User: The starting design is a nanobody against a DUF4332 domain-containing protein from a Candidatus Lokiarchaeota archaeon. How does it sit?

Target: MEIIKYLGDLLAEKLDIKPAAARGLLKLGIMDRFGPFKVLNQLNFNDYKEVIQHEVKNRLELLEISNIEAIIEWLINSLVENQSIITLGEV

Starting nanobody: QVQLVESGGGLVQTGGSLRLSCAASGRTFSIRYMGWFRQAPGKEREFVSSISSNQVVTFYANSVKGRFTISRDNAKNTVYLQMNSLKAEDTAVYYCAAVSEPDLPLRPEEQYDYWGQGTQVTVSS

Co-folded model of the target and the binder:
């Protein structure tokens, strides 16, 4: 999962946590939205954007992490700026 | 290979303020989160606050939100806890704690690898 590693590493940098923990958080967000059996490498740009904006945000709220809006906005901006990476890496 | 030393504890009246400091030494470059726990007489040690090395993320226990502020000076490897509007229930030994490979959640004390000796805070009326 190149995109999960990419987004997870960005999220890990911002949250200052282990990359594996941040990638796990993203996977939990995907599972929250699509269920436990979704094939992860078939997610598109809009799927990742929606997961970040809703399911990842909700999990950060449950963890009572500060500055959630800024973190989500930063991650979305990073995703948008690297949209071509997602298309090439997944296809 | 990390040592944590707290200071700034003492006796203060209800409504007063204190600022705790925790200086880290040793292999401090690997430390990610630093924070504070406290233990009141007859109670289990409880989470108070923590802050990431990049200072983007802070955590606060509900009981201290709005009254306590955590901050960090990375040049000095020191974390501070500004405690305002102190109450009798804030009386405890305050412990500095740190972790190099943080996972989630970061409130459980089991996540923290390094601990200070503690500093007493006593709030009296």
């Amino acid at each position: 999962m190149e995109i999960i590693k990419y987004l997870g590493d960005l999220l890990a940098e911002k949250l200052d946590i282990k990359p594996a923990a941040a990638r796990g958080l993203l996977k939990l967000g995907i599972m929250d939205r699509f269920g436990p059996f979704k094939v992860l490498n078939q997610l598109n740009f809009n799927d990742y954007k929606e997961v970040i904006q809703h399911e990842v945000k909700n999990r950060l709220e449950l963890l009572e992490i500060s500055n959630i809006e800024a973190i989500i906005e930063w991650l979305i901006n990073s995703l948008v700026e690297n949209q071509s990476i997602i298309t090439l890496g997944e296809v | 290979q990390v040592q944590l030393v707290e200071s700034g504890g003492g006796l203060v009246q209800t409504g007063g303020s204190l600022r705790l400091s925790c200086a880290a030494s040793g292999r401090t470059f690997s430390i990610r989160y630093m924070g504070w726990f406290r233990q009141a007489p007859g109670k289990e040690r409880e989470f108070v606050s923590s802050i990431s090395s990049n200072q983007v993320v802070t955590f606060y226990a509900n009981s201290v939100k709005g009254r306590f502020t955590i901050s960090r000076d990375n040049a000095k490897n020191t974390v501070y806890l500004q405690m305002n509007s102190l109450k009798a229930e804030d009386t405890a030994v305050y412990y500095c704690a740190a972790v190099s490979e943080p996972d989630l959640p970061l409130r459980p004390e089991e996540q923290y690898d390094y601990w200070g000796q503690g500093t007493q805070v006593t709030v009296s009326s």

Model: Numbering each chain sequentially, the binder's CDR1 and CDR2 gather around target Asp16. CDR2 also runs along target Glu64 to Asn67, while CDR3 reaches target Ile17, Lys18 and Glu64. Every structure and binding outcome here is computed, not measured.

User: The first step mutates the binder's serine 30 to aspartate in CDR1 and glutamate 109 to proline in CDR3. Neither has a steady target contact. Does this variant bind more tightly?

Model: Yes, it is predicted to, and becomes the running best. Neither new residue engages the target and binder Val56 leaves target Lys14, so contacts don't explain the gain.

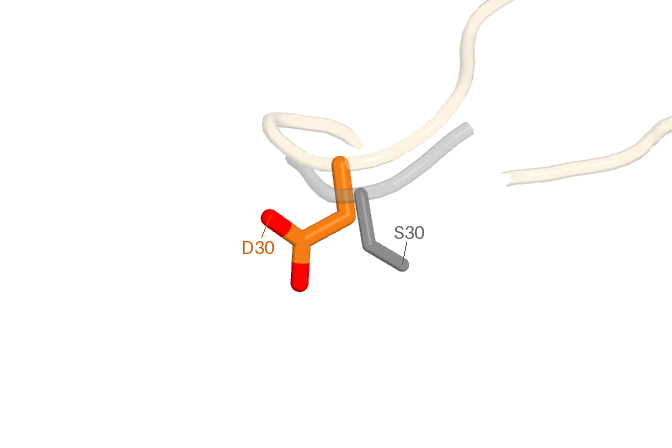
Serine 30 to aspartate, with old side chains gray, new ones orange and target residues blue, though none is near enough to appear here. Only one of the repeated predictions is pictured each time, with dashes for its possible hydrogen bonds; the discussion ignores those that don't recur across predictions.

User: Next come phenylalanine 59 to isoleucine and leucine 106 to proline. Phe59, in CDR2, rests on target Ile65; Leu106, in CDR3, grazes target Ile17. Better or worse?

Model: Better, by prediction, so both are kept. Ile59 still meets target Ile65, while Pro106 makes no lasting contact. Binder Thr58 gains a backbone hydrogen bond with target Ser66, and binder Asp103 and Leu104 shift their packing to target Ala21 and Leu63. The loops may settle more snugly.

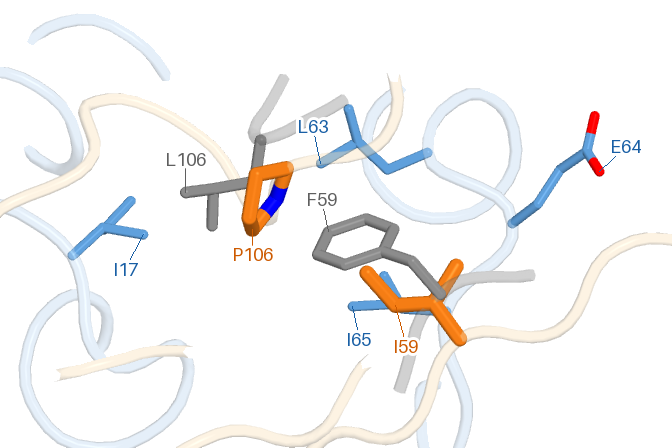
Phenylalanine 59 to isoleucine and leucine 106 to proline, near target Ile17 and Leu63 to Ile65.

User: Take arginine 32 to phenylalanine and proline 102 to valine. Arg32 forms a salt bridge with target Asp16; Pro102 touches target Ile17 and bonds backbone to backbone with Lys18. True or false: binding falls below the running best.

Model: True, predicted binding is much weaker. The pose shifts, Phe32 loses the target, and Val102 keeps only the backbone bond. Losing charge pairing or proline's rigidity could be responsible.

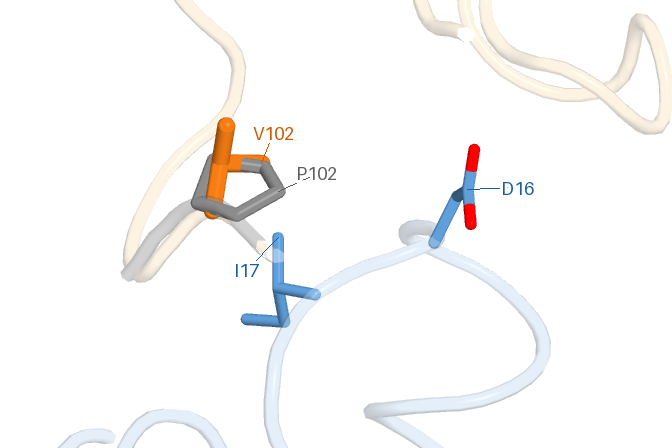
Proline 102 to valine, beside target Asp16 and Ile17.

User: In CDR2, Ser52 lies against target Asp16, and Asn54 hydrogen-bonds to the backbone of target Glu13 and Lys14. Do serine 52 to arginine and asparagine 54 to histidine tighten binding?

Model: No, it is predicted to be far weaker, with no reliable placement of the binder. Arginine could complement aspartate, but these larger side chains probably lack room.

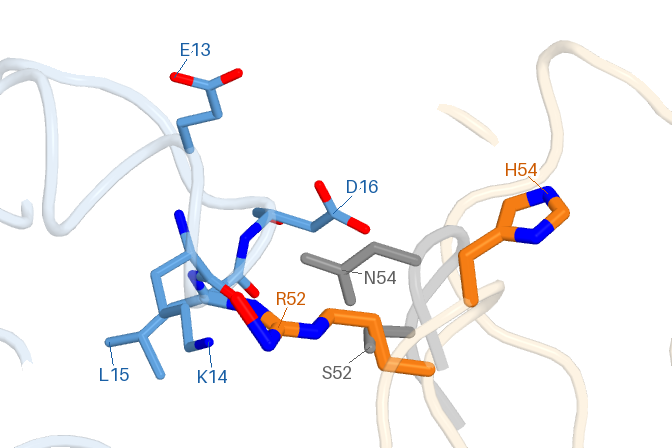
Serine 52 to arginine and asparagine 54 to histidine, beside target Glu13 to Asp16.

User: How about valine 56 to threonine and leucine 104 to tyrosine? Val56 touches target Ile71 and bonds through its backbone to Asn67; Leu104 rests on target Leu63.

Model: Much worse, apparently, in the prediction. Both retain those contacts and Thr56 adds target Lys14, but binder Ile59 loses target Ile65. Added hydroxyls may suit these greasy surfaces poorly.

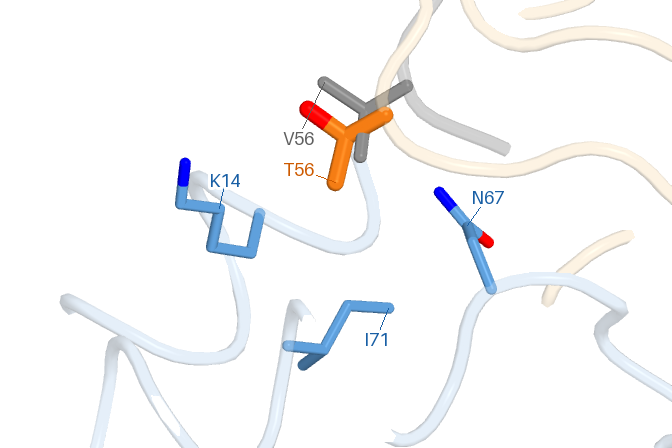
Valine 56 to threonine, among target Lys14, Asn67 and Ile71.

User: Tyr33 hydrogen-bonds to target Leu15's backbone and leans on Asp16; Thr58 hydrogen-bonds to target Ser66. True or false: tyrosine 33 to aspartate with threonine 58 to histidine weakens binding.

Model: True, severely, according to the prediction, which finds no convincing pose. Asp33 would bring negative charge near target Asp16, and histidine probably cannot mimic threonine's short hydroxyl.

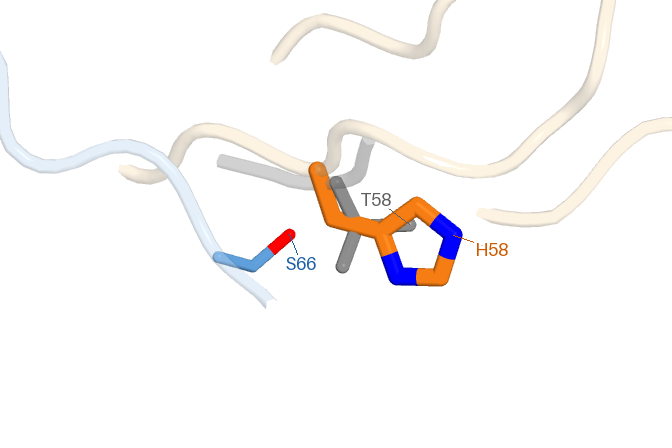
Threonine 58 to histidine, beside target Ser66.

User: Ile31 has no steady contact, and Glu101 lies against target Lys18. Do isoleucine 31 to leucine and glutamate 101 to aspartate beat the running best?

Model: No, predicted binding is essentially unchanged, and they are not kept. Leu31 stays uninvolved and Asp101 still meets target Lys18, plausibly because both swaps conserve the chemistry.

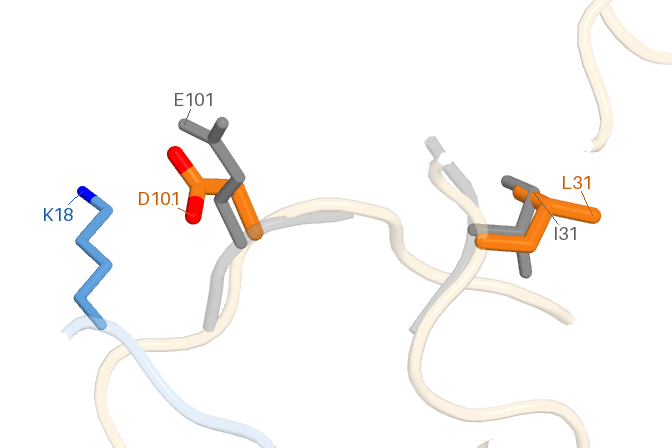
Glutamate 101 to aspartate and isoleucine 31 to leucine, with target Lys18.

User: Now tyrosine 33 to phenylalanine and arginine 107 to phenylalanine. Tyr33 meets target Leu15 and Asp16; Arg107 forms a salt bridge with target Glu64. Better or worse?

Model: Far worse, as modelled. Phe33 still touches target Asp16 but, lacking a hydroxyl, loses the Leu15 bond. Phe107 finds no stable partner. Two polar anchors vanish together, so either could explain it.

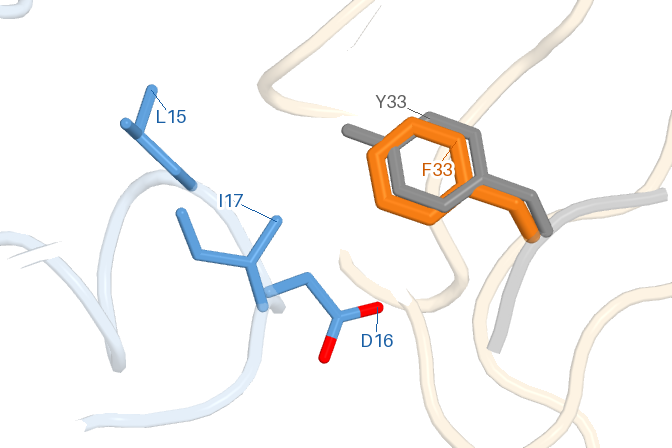
Tyrosine 33 to phenylalanine, beside target Leu15, Asp16 and Ile17.

User: Ser53 hydrogen-bonds to target Asp16 through backbone and side chain; Asn54 bonds to target Glu13 and Lys14. True or false: serine 53 to proline with asparagine 54 to aspartate binds less well.

Model: True, the predicted loss is large, and the pose becomes uncertain. Proline has no backbone NH or hydroxyl, and aspartate cannot donate to backbone carbonyls, so the hydrogen-bond network probably collapses.

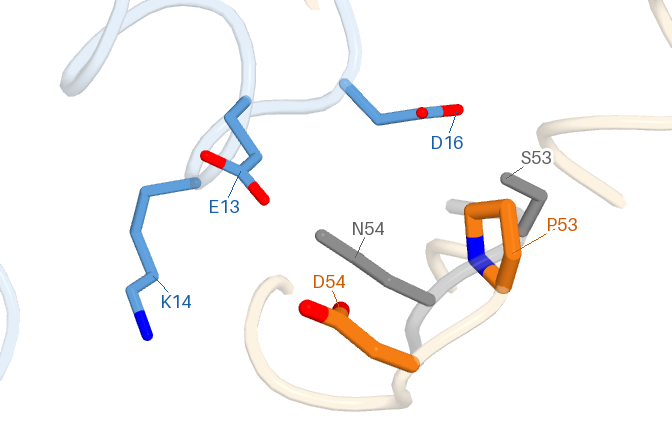
Asparagine 54 to aspartate and serine 53 to proline, near target Glu13, Lys14 and Asp16.

User: In CDR3, Leu104 touches target Leu63, while Pro108 has no regular partner. Do leucine 104 to isoleucine and proline 108 to arginine bind more tightly?

Model: Yes, tighter binding is predicted, making this the running best. Ile104 only brushes target Ile17, and Arg108 makes no steady contact, so the contacts offer no explanation.

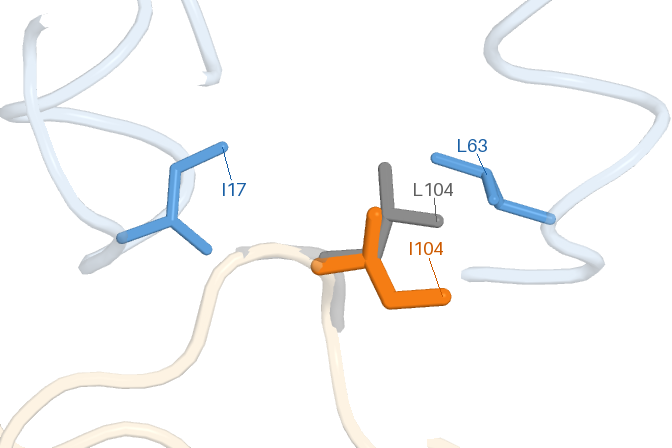
Leucine 104 to isoleucine, near target Ile17 and Leu63.

User: Consider tyrosine 33 to methionine and proline 102 to tyrosine. The old residues hydrogen-bond to the backbone of target Leu15 and Lys18, respectively. Better or worse?

Model: Much worse, with no trustworthy pose predicted. Methionine lacks the ring and hydroxyl, and Tyr102 may crowd or loosen CDR3.

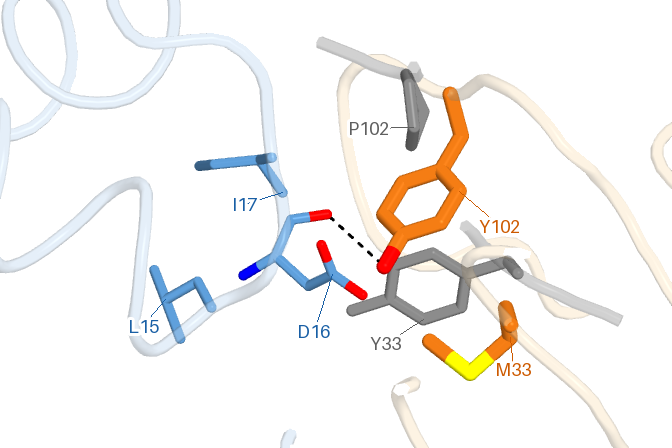
Proline 102 to tyrosine and tyrosine 33 to methionine, near target Leu15 to Ile17.

User: Ile59 touches target Ile65, and CDR3's Pro105 nestles among target Ile17, Leu63 and Ile65. True or false: isoleucine 59 to phenylalanine with proline 105 to glycine weakens binding.

Model: True, greatly, in the prediction. Phe59 meets target Glu64 and Ile65, but Gly105 loses the hydrophobic patch, and binder Thr58 loses its backbone-to-backbone bond with target Ser66. Glycine's missing side chain is a likely cause, though the restored phenylalanine may contribute.

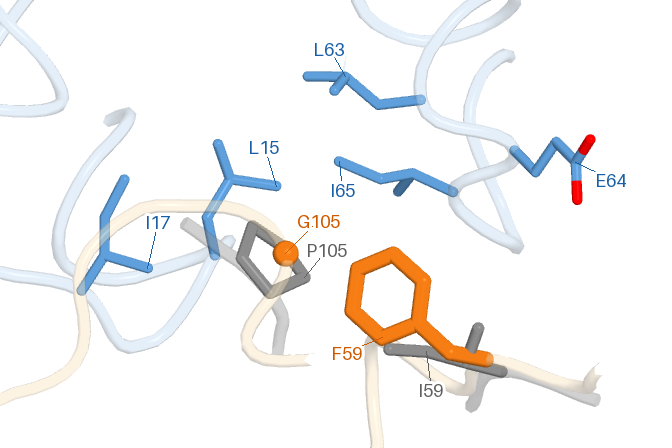
Isoleucine 59 to phenylalanine and proline 105 to glycine, near target Ile17, Leu63 and Ile65.

User: Do proline 105 to valine and arginine 107 to glutamine tighten binding? Pro105 covers that patch, and Arg107 pairs with target Glu64.

Model: No, computed binding is far weaker. Val105 touches target Leu15, Leu63 and Ile65, while Gln107 trades the salt bridge for a hydrogen bond to target Leu63's backbone. Similar contacts may not replace proline's shape or arginine's charge.

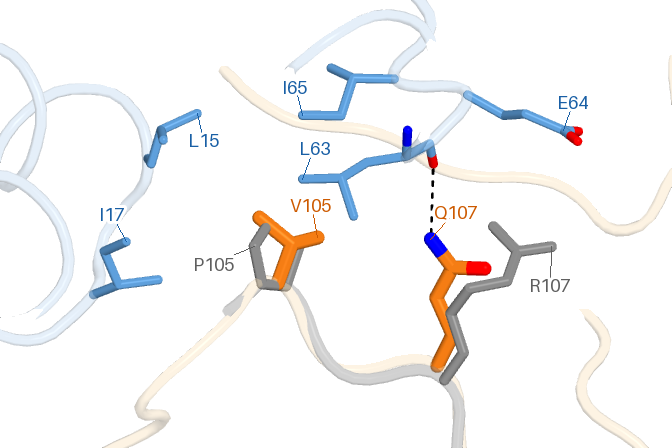
Proline 105 to valine and arginine 107 to glutamine, near target Leu15, Ile17 and Leu63 to Ile65.

User: What about serine 53 to threonine and arginine 107 to glycine, whose old side chains bond to target Asp16 and Glu64, respectively?

Model: Predicted binding is far worse. Thr53 keeps only its backbone bond, Gly107 loses contact, and binder Val56 and Thr58 each drop a bond to target Ser66. The hold on both acidic residues seems to suffer.

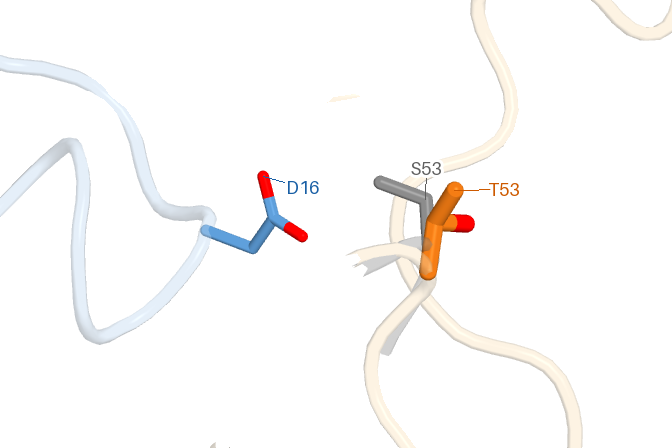
Serine 53 to threonine, beside target Asp16.

User: Val56 touches target Ile71 and bonds to Ser66 and Asn67; Pro102 bonds to target Lys18. True or false: valine 56 to leucine with proline 102 to leucine weakens binding.

Model: True, a large drop is predicted. Leu56 exchanges its partners for target Lys14, perhaps being too long for valine's place. Leu102 keeps the backbone bond, but binder Glu101 loses target Lys18.

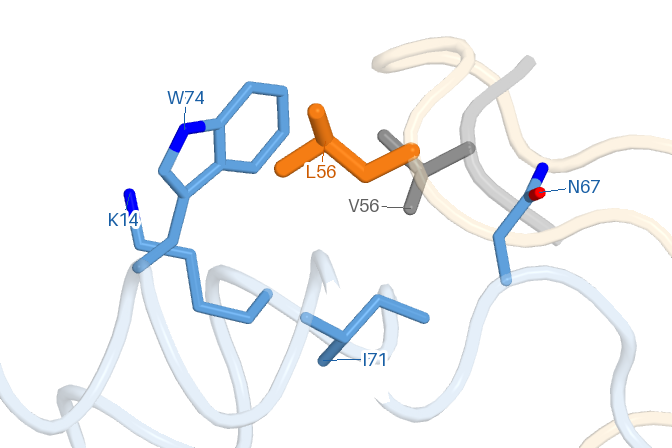
Valine 56 to leucine, among target Lys14, Asn67, Ile71 and Trp74.

User: Tyr33 and Ser52 both lie against target Asp16. Do tyrosine 33 to isoleucine and serine 52 to arginine improve on the running best?

Model: No, binding is expected to be far weaker, and no dependable pose emerges. Isoleucine cannot supply the bond to target Leu15, and arginine again may be too bulky.

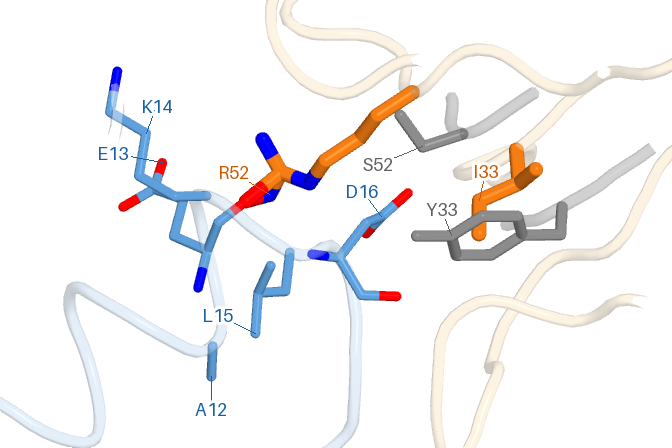
Serine 52 to arginine and tyrosine 33 to isoleucine, beside target Ala12 to Asp16.

User: Ser53 bonds to target Asp16, and Val56 meets target Ser66, Asn67 and Ile71. Better or worse after serine 53 to asparagine and valine 56 to tyrosine?

Model: Worse, as predicted. Asn53 keeps only the backbone bond. Tyr56 holds target Asn67 and touches Lys14 but loses Ser66 and Ile71. Binder Asn54 gains contact with target Asp16, apparently without compensating.

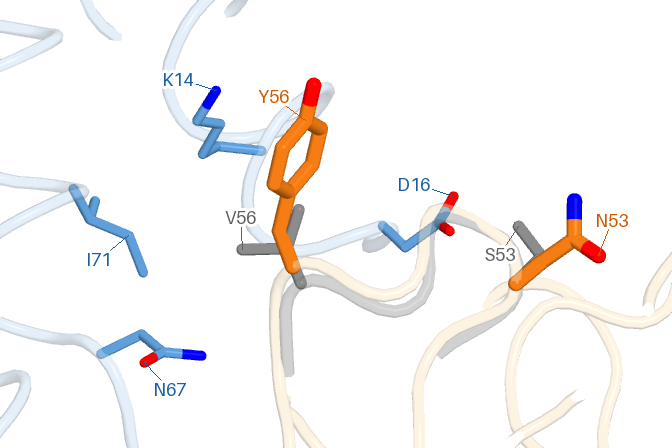
Valine 56 to tyrosine and serine 53 to asparagine, near target Lys14, Asp16, Asn67 and Ile71.

User: Which design comes out best?

Model: The one carrying Asp30, Ile59, Ile104, Pro106, Arg108 and Pro109. It has a confidently modelled interface and is predicted to bind far better than the start.

Final nanobody: QVQLVESGGGLVQTGGSLRLSCAASGRTFDIRYMGWFRQAPGKEREFVSSISSNQVVTIYANSVKGRFTISRDNAKNTVYLQMNSLKAEDTAVYYCAAVSEPDIPPRRPEQYDYWGQGTQVTVSS

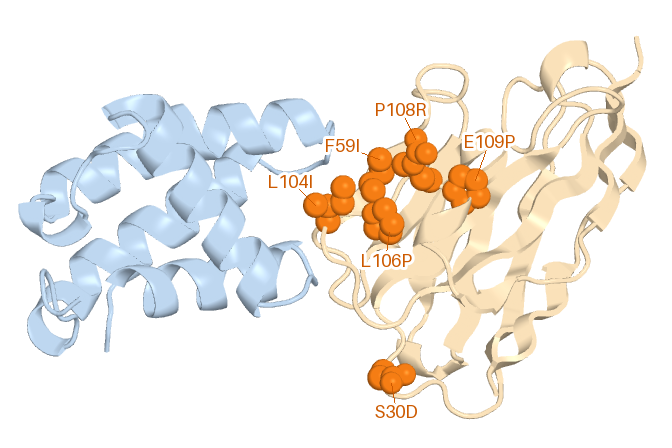
The final complex, with the target pale blue, the binder pale orange and side chains differing from the start as orange spheres.

User: What does this target want from a binder?

Model: Mutations always come in pairs here, so individual roles are inferred. Around target Asp16 and the neighbouring backbone, the predictions favor the binder's positive Arg32, hydroxyl-bearing Tyr33, small Ser52 and Ser53, and hydrogen-bond donor Asn54. Along target Ile65 to Ile71, they favor compact, hydrophobic Val56, Val57 and Ile59, with Thr58 bonding to target Ser66. In CDR3, they favor Pro102 and acidic side chains at 101 and 103 beside target Lys18, Pro105 on the hydrophobic patch, and Arg107 opposite target Glu64.

The predicted gains come mostly with changes at the interface's margins. The predictions argue against crowding CDR2, replacing Pro102 or Pro105, or removing the charges and hydrogen-bond donors that hold the target's acids and backbone.